# Nanobody substitutions against an Algoriphagus MoaD/ThiS family protein

The target is a MoaD/ThiS family protein from Algoriphagus.

Target sequence: MPHTIHIKAFGMVAETIGSDSLEMENPGSSEALKQQLFKQFPGLKSMKFSLALDKKMIQSDTDISQGKEIALLPPFSGG

Starting nanobody (both chains are numbered sequentially, with no antibody scheme): QVQLQESGGGLVQAGGSLRLSCAASEHILNIDVAGWFRQAPGKEREFVAAITVEFSIRYYADSVKGRFTISRDNAKRTQYLQMSSLKPEDTAVYYCAASTENINVFRREDYGYWGQGTQVTVSS

Every structure here, and every gain, loss or tie in binding, is computed rather than measured.

## Round 1: Asn102Gly

Asn102Gly, in the nanobody's CDR3, leaves predicted affinity about the same. Glycine removes the amide side chain and frees the backbone, but neither version docks convincingly, so there are no contacts to interpret. The starting design remains the reference.

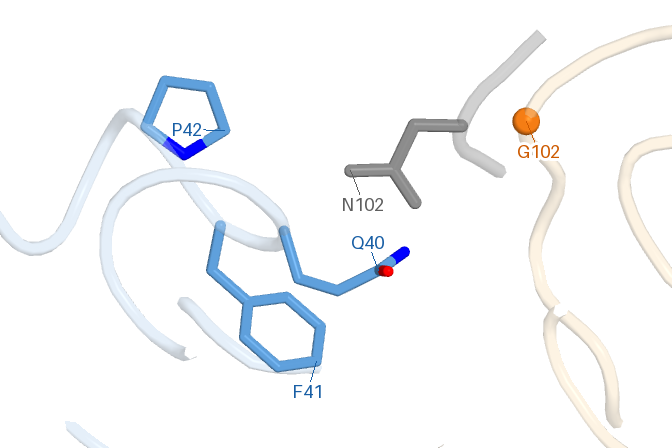
Asn102Gly near target Gln40, Phe41 and Pro42, with the old side chain in gray, the new in orange and target residues in blue. Each close-up shows one of several predicted models, with close polar atoms joined by dashes; the discussion ignores those that don't recur across predictions.

## Round 2: Arg58Lys

Arg58Lys in CDR2 makes little difference to predicted binding. It keeps the positive charge while trading a guanidinium group for an amine. The binding geometry is still uncertain, and Arg58 stays.

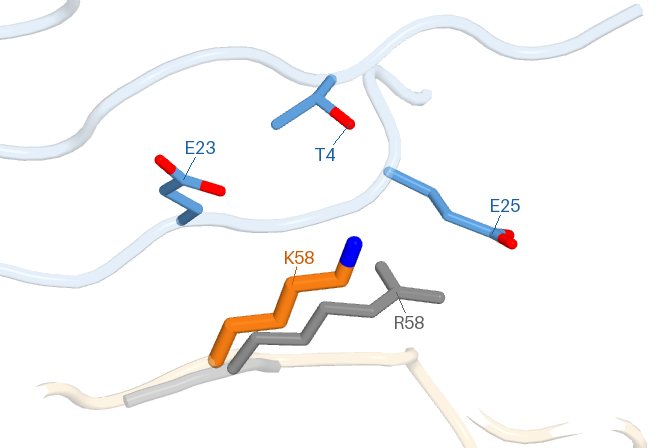
Arg58Lys with target Thr4, Glu23 and Glu25.

## Round 3: Glu54Ile

With Glu54Ile in CDR2, predicted affinity is lower. A hydrophobic branch replaces a negative charge, but without a reliable model of either complex, the loss cannot be traced to a contact. Glu54 is retained.

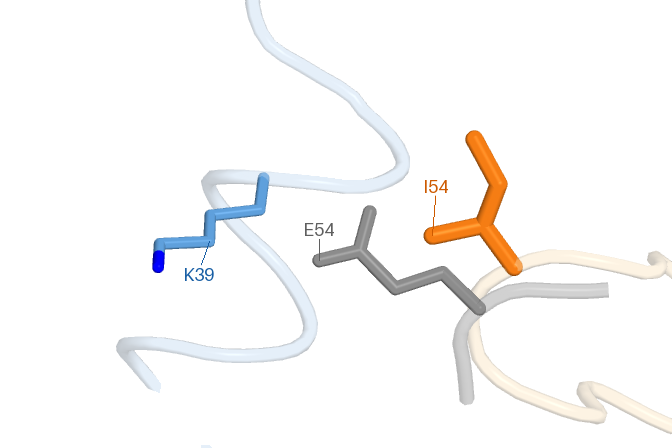
Glu54Ile beside target Lys39.

## Round 4: Tyr59Phe

Tyr59Phe, also in CDR2, is predicted to boost binding greatly. A well-defined complex appears for the first time, with Phe59 resting against the target's Ser19, Leu22 and Phe41.

Only a hydroxyl has been removed. Leucine and phenylalanine make a greasy surface, where burying an unpartnered hydroxyl would be costly, so the plain ring plausibly fits better. This variant becomes the reference.

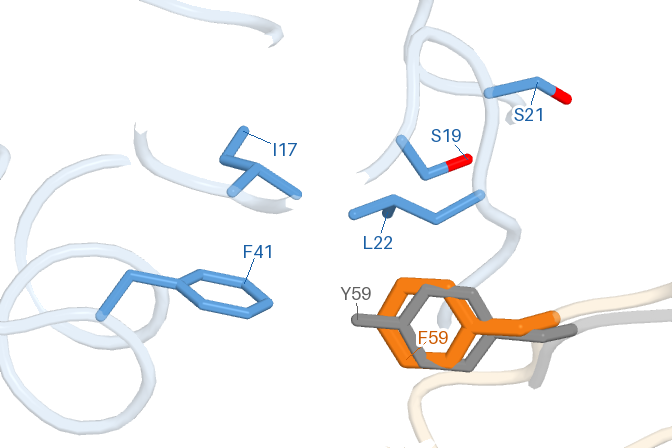
Tyr59Phe among target Ile17, Ser19, Ser21, Leu22 and Phe41.

## Round 5: Asn102Lys

Predicted affinity is lower with Asn102Lys. The nanobody's Asn102 hydrogen-bonds to the backbone and side chain of Gln40, on a target helix, whereas lysine only leans against that residue. Nanobody Thr52 also loses its hydrogen bond to Gln40. The missing polar contacts may explain the drop, and the reference is unchanged.

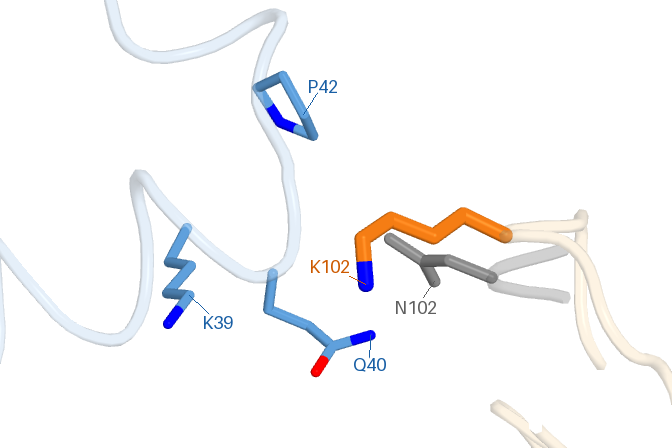
Asn102Lys near target Lys39, Gln40 and Pro42.

## Round 6: Phe106Gln

Phe106Gln in CDR3 is predicted to boost binding. The old ring lies against Gly18 and Ser19 in a target loop, while the glutamine hydrogen-bonds to Ser19. That loop offers backbone and a hydroxyl but little hydrophobic surface, so an amide seems the better partner. Gln106 joins Phe59 in the reference.

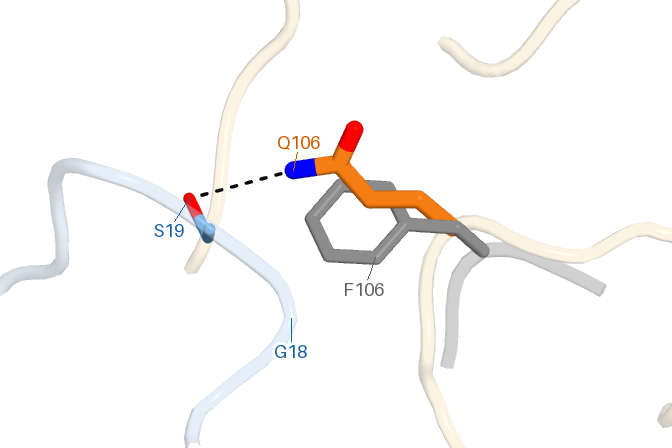
Phe106Gln beside target Gly18 and Ser19.

## Round 7: Asn102Glu

Asn102Glu lowers predicted affinity. The glutamate touches the target's Pro42 and gives up asparagine's hydrogen bonds to Gln40. A carboxylate cannot donate hydrogen bonds as an amide does, and proline offers its charge nothing, which may account for the loss. Asn102 stays.

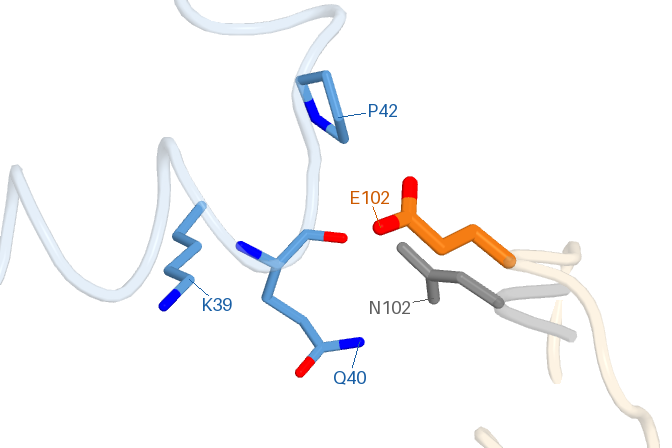
Asn102Glu with target Lys39, Gln40 and Pro42.

## Round 8: Thr52Ile, Phe59Leu and Gln106Asn

Together, Thr52Ile, Phe59Leu and Gln106Asn are predicted to diminish binding sharply. In CDR2, Ile52 touches target Gln40 and Phe41 but lacks threonine's hydrogen bond to Gln40. Leu59 keeps target Leu22 while losing Ser19 and Phe41. The shorter Asn106 bonds to the target's Gly18 backbone instead of Ser19.

Target Asp20 also gains a salt bridge with nanobody Lys65, along with a like-charged neighbor in nanobody Asp62. No one substitution can be blamed, and none is kept.

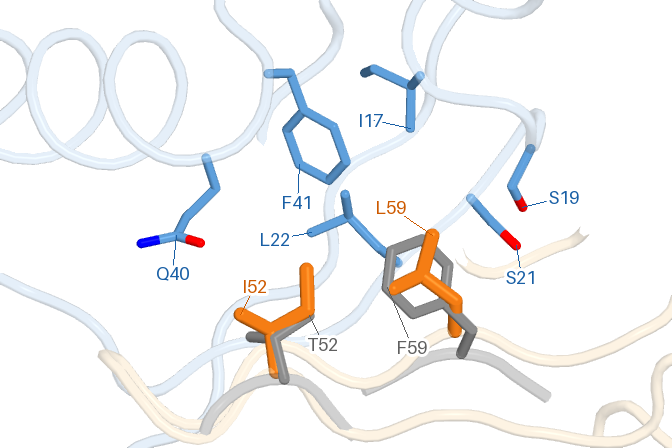
Phe59Leu and Thr52Ile with target Ile17, Ser19, Ser21, Leu22, Gln40 and Phe41.

## Round 9: Asn102Lys, Gln106Phe and Gly112Ala

Predicted affinity is much lower for the CDR3 combination of Asn102Lys, Gln106Phe and Gly112Ala. Lys102 only grazes target Lys39 and Gln40, and the hydrogen bonds from nanobody positions 52 and 102 to Gln40 disappear. Phe106 touches target Ser19 without bonding to it. Position 112 has no lasting target contact in either form.

This is the round 5 variant plus Ala112, so the loss need not involve the alanine. The reference stands.

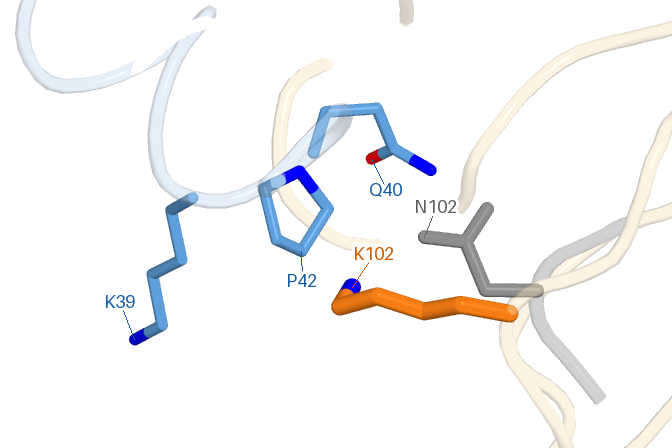
Asn102Lys beside target Lys39, Gln40 and Pro42.

## Round 10: Thr52Ser

Thr52Ser is predicted to diminish binding steeply. Serine preserves the hydrogen bond to the target's Gln40 but loses threonine's close packing against it. The missing methyl group probably fills space and steadies the side chain, so a hydroxyl alone seems insufficient here. Thr52 remains.

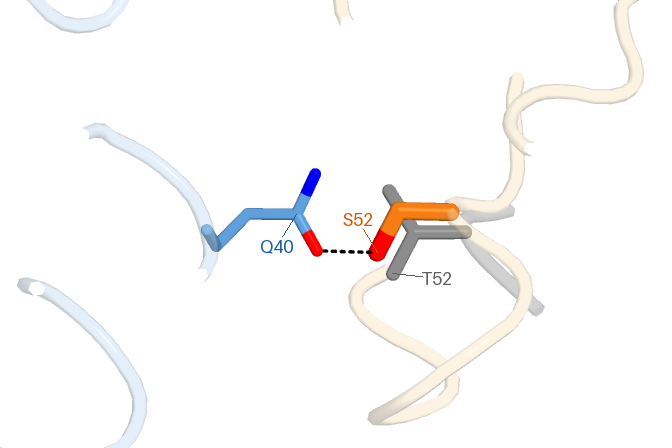
Thr52Ser next to target Gln40.

## Round 11: Val33Glu

Val33Glu in CDR1 leaves predicted affinity essentially level. Valine makes no stable contact with the target, while glutamate reaches Gln40 and hydrogen-bonds to it. The cost of stripping water from a charged group may cancel that gain. The reference keeps Val33.

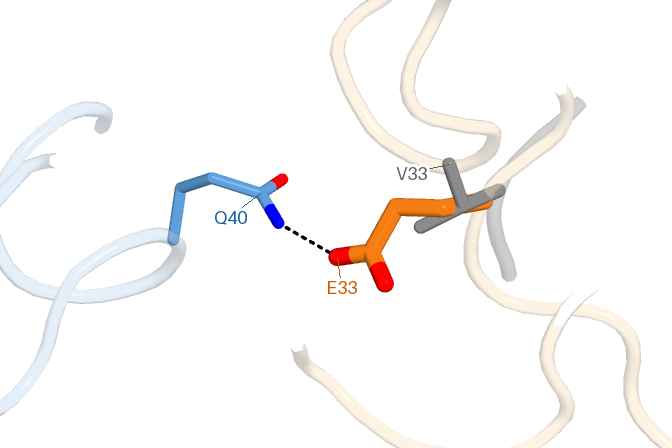
Val33Glu and target Gln40.

## Round 12: Glu54Gln, Ile57Lys and Asn102His

Combining Glu54Gln, Ile57Lys and Asn102His makes predicted affinity far lower, and the complex is no longer modelled with confidence. In the reference, Glu54 forms a salt bridge with target Lys39, Ile57 in CDR2 sits against target Leu22 and Gln40, and Asn102 bonds to Gln40.

Neutralizing the acid, putting a charge near the leucine or replacing the amide could each hurt, but their effects cannot be separated. All are discarded.

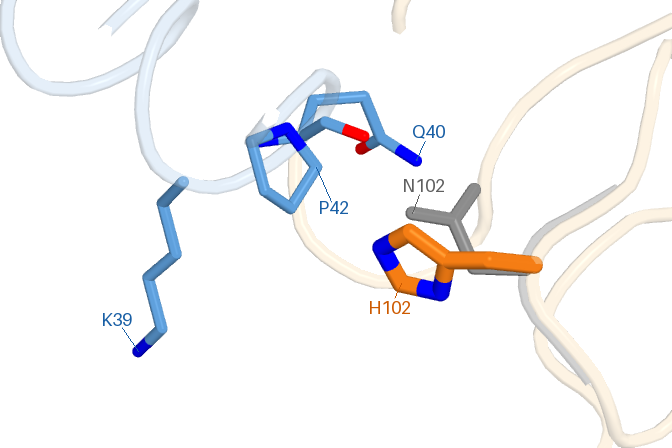
Asn102His, laid onto the earlier design's pose, with target Lys39, Gln40 and Pro42.

## Round 13: Ile57Asn

Ile57Asn is predicted to diminish binding. Isoleucine spans the target's Leu22, on a strand, and Gln40, on the helix, whereas asparagine touches only Leu22. A polar side chain with no hydrogen bond to the target seems a poor match for this partly hydrophobic spot, and Ile57 stays.

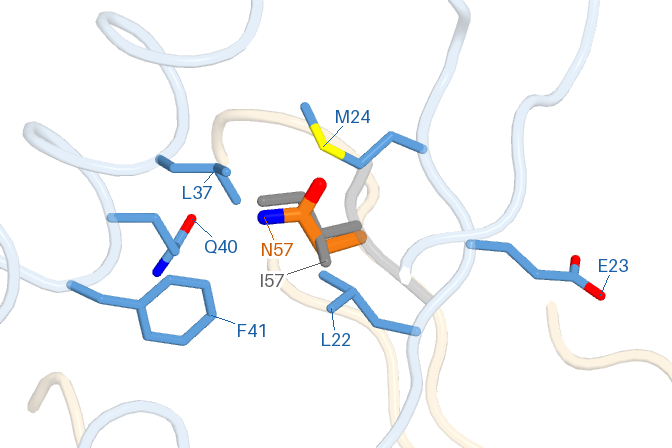
Ile57Asn among target Leu22, Glu23, Met24, Leu37, Gln40 and Phe41.

## Round 14: Asn102Lys

Made on the reference carrying Gln106, Asn102Lys leaves predicted affinity roughly unchanged. Lysine lies against target Gln40 and Pro42, and the hydrogen bonds from nanobody positions 52 and 102 to Gln40 are lost again.

This time, however, nanobody Asp32 bonds to Gln40 and Arg58 settles against target Glu23. These contacts may offset the loss seen in round 5, suggesting that context matters at position 102. The reference does not change.

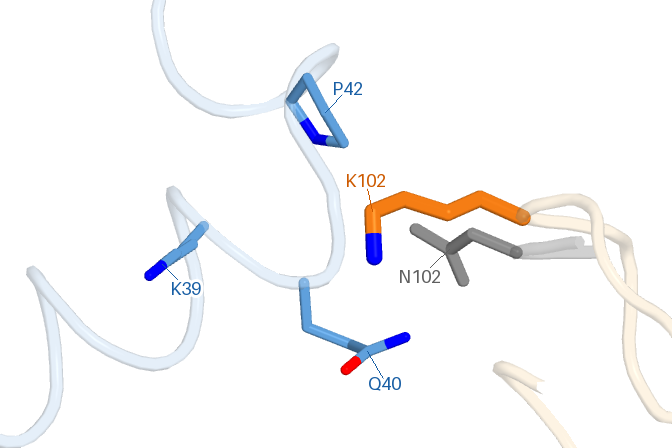
Asn102Lys alongside target Lys39, Gln40 and Pro42.

## Round 15: Ile57Leu, Phe59Ser and Asn104Ser

With Ile57Leu, Phe59Ser and Asn104Ser, predicted affinity is much lower. Leu57 trades target Leu22 for Met24, Leu37 and Phe41 while keeping Gln40. Ser59 hydrogen-bonds to target Ser19 but abandons Leu22 and Phe41. In CDR3, Ser104 skims target Glu15 through Gly18, where asparagine only brushed Gly18.

Nanobody Asp32 gains a bond to target Gln40 as Asn102 loses one, and Gln106 presses against target Ser19. Losing the ring at 59 is a plausible cause, though it is not isolated. None of these substitutions is carried forward.

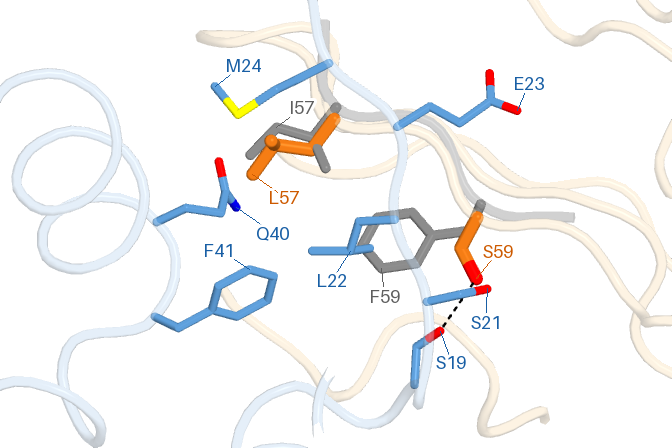
Ile57Leu and Phe59Ser with target Ser19, Ser21, Leu22, Glu23, Met24, Gln40 and Phe41.

## Round 16: Phe55Tyr, Asn102Trp and Asn104Asp

Phe55Tyr, Asn102Trp and Asn104Asp together are predicted to diminish binding severely, leaving no trustworthy docked model. The reference's Phe55, in CDR2, lies on target Gln36 and Lys39, its Asn102 bonds to Gln40, and its Asn104 brushes Gly18. The variant adds a hydroxyl, a bulky ring and a negative charge at those respective positions, with no contacts to show which matters. The reference holds.

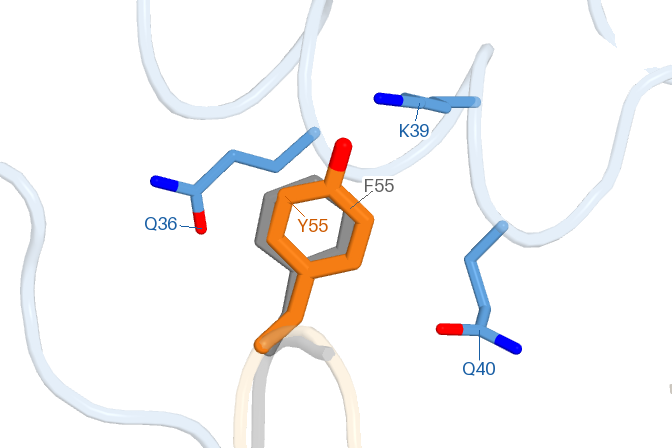
Phe55Tyr, laid onto the earlier design's pose, with target Gln36, Lys39 and Gln40.

## Round 17: Asn102Thr

For Asn102Thr, predicted affinity is lower. Threonine makes only glancing contact with target Gln40. Although polar, it is probably too short to reproduce asparagine's hydrogen bonds, and no compensating contact appears. Asn102 is retained.

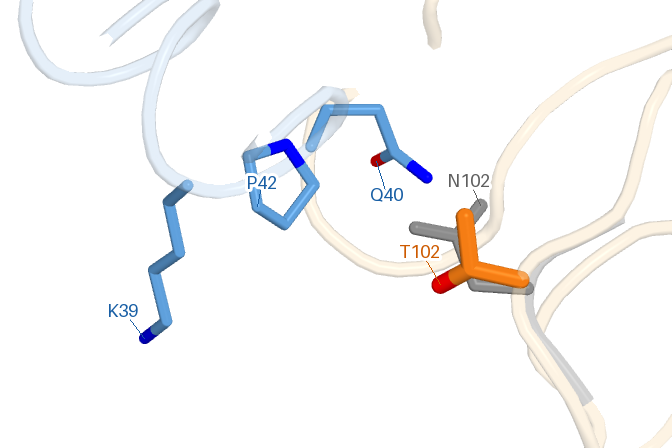
Asn102Thr near target Lys39, Gln40 and Pro42.

## Round 18: Phe55Thr, Ile57Phe and Asn102Lys

The combination of Phe55Thr, Ile57Phe and Asn102Lys is predicted to boost binding. Thr55 leaves target Gln36, stays against Lys39 and hydrogen-bonds to Gln40. Phe57 keeps isoleucine's contacts with target Leu22 and Gln40 and extends to Ile7, Met24, Gln36, Leu37 and Phe41, apparently filling a hydrophobic groove between strands and helix. Lys102 rests on target Pro42.

The hydrogen bonds from nanobody positions 52 and 102 to Gln40 are gone, but Asp32 supplies one. Nanobody Arg58 and Phe59 also gain contact with target Glu23 and Ile17, respectively.

Asn102Lys alone was neutral on this reference, which points toward the CDR2 pair, although their shares are unknown. All three substitutions are kept.

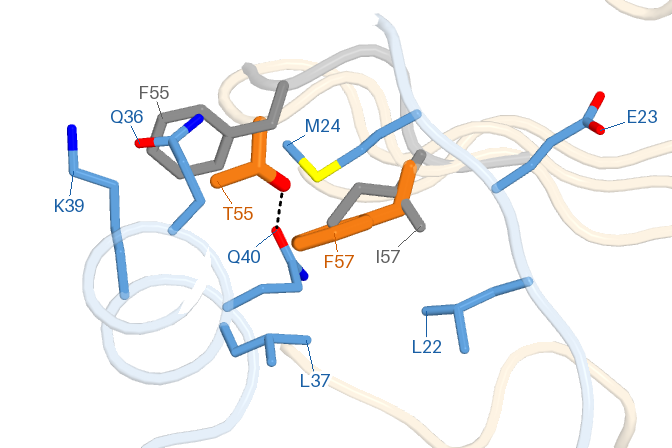
Ile57Phe and Phe55Thr with target Leu22, Glu23, Met24, Gln36, Leu37, Lys39 and Gln40.

## The final design

The round 18 variant is the best overall, carrying Phe55Thr, Ile57Phe, Tyr59Phe, Asn102Lys and Phe106Gln. Its predicted affinity is far higher than the starting design's, and its interface is modelled with confidence.

Final sequence: QVQLQESGGGLVQAGGSLRLSCAASEHILNIDVAGWFRQAPGKEREFVAAITVETSFRFYADSVKGRFTISRDNAKRTQYLQMSSLKPEDTAVYYCAASTEKINVQRREDYGYWGQGTQVTVSS

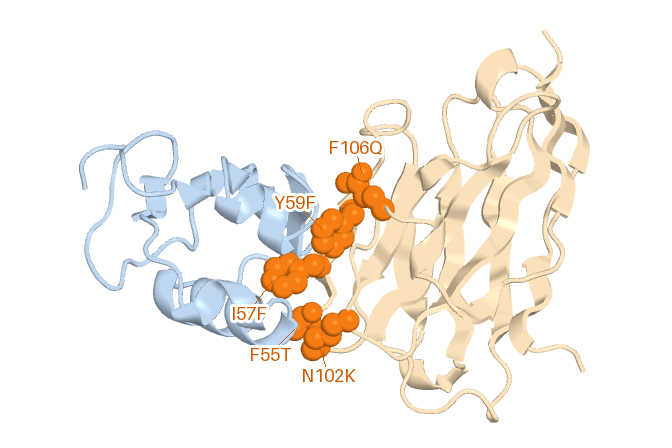
The final complex, with the target in pale blue, the nanobody in pale orange and side chains that differ from the start as orange spheres.

## What this target wants

The predictions favor a CDR2-led interface, with phenylalanines at nanobody positions 57 and 59 covering the hydrophobic surface around target Leu22 and Phe41. The evidence is direct for Phe59, while Phe57 arrives in a combination.

Polar partners surround this core. Target Gln40 takes hydrogen bonds from nanobody Asp32 and Thr55 and close contact from Thr52, whose methyl group appears important. The target's Gly18–Ser19 loop prefers glutamine to phenylalanine at nanobody position 106.

The model also pairs nanobody Glu54 with target Lys39, and nanobody Arg58 with target Glu23 and Glu25, in salt bridges. Arg58 further bonds to target Thr4 and, backbone to backbone, to Glu23. From the framework, Tyr60 touches target Glu23 and Lys65 bonds to target Ser21.

On the nanobody, the predictions argue against serine at 52, isoleucine at 54, asparagine at 57, tyrosine at 59, and glutamate or threonine at 102. Lysine at 102 appears acceptable when other contacts replace asparagine's hydrogen bonds to target Gln40.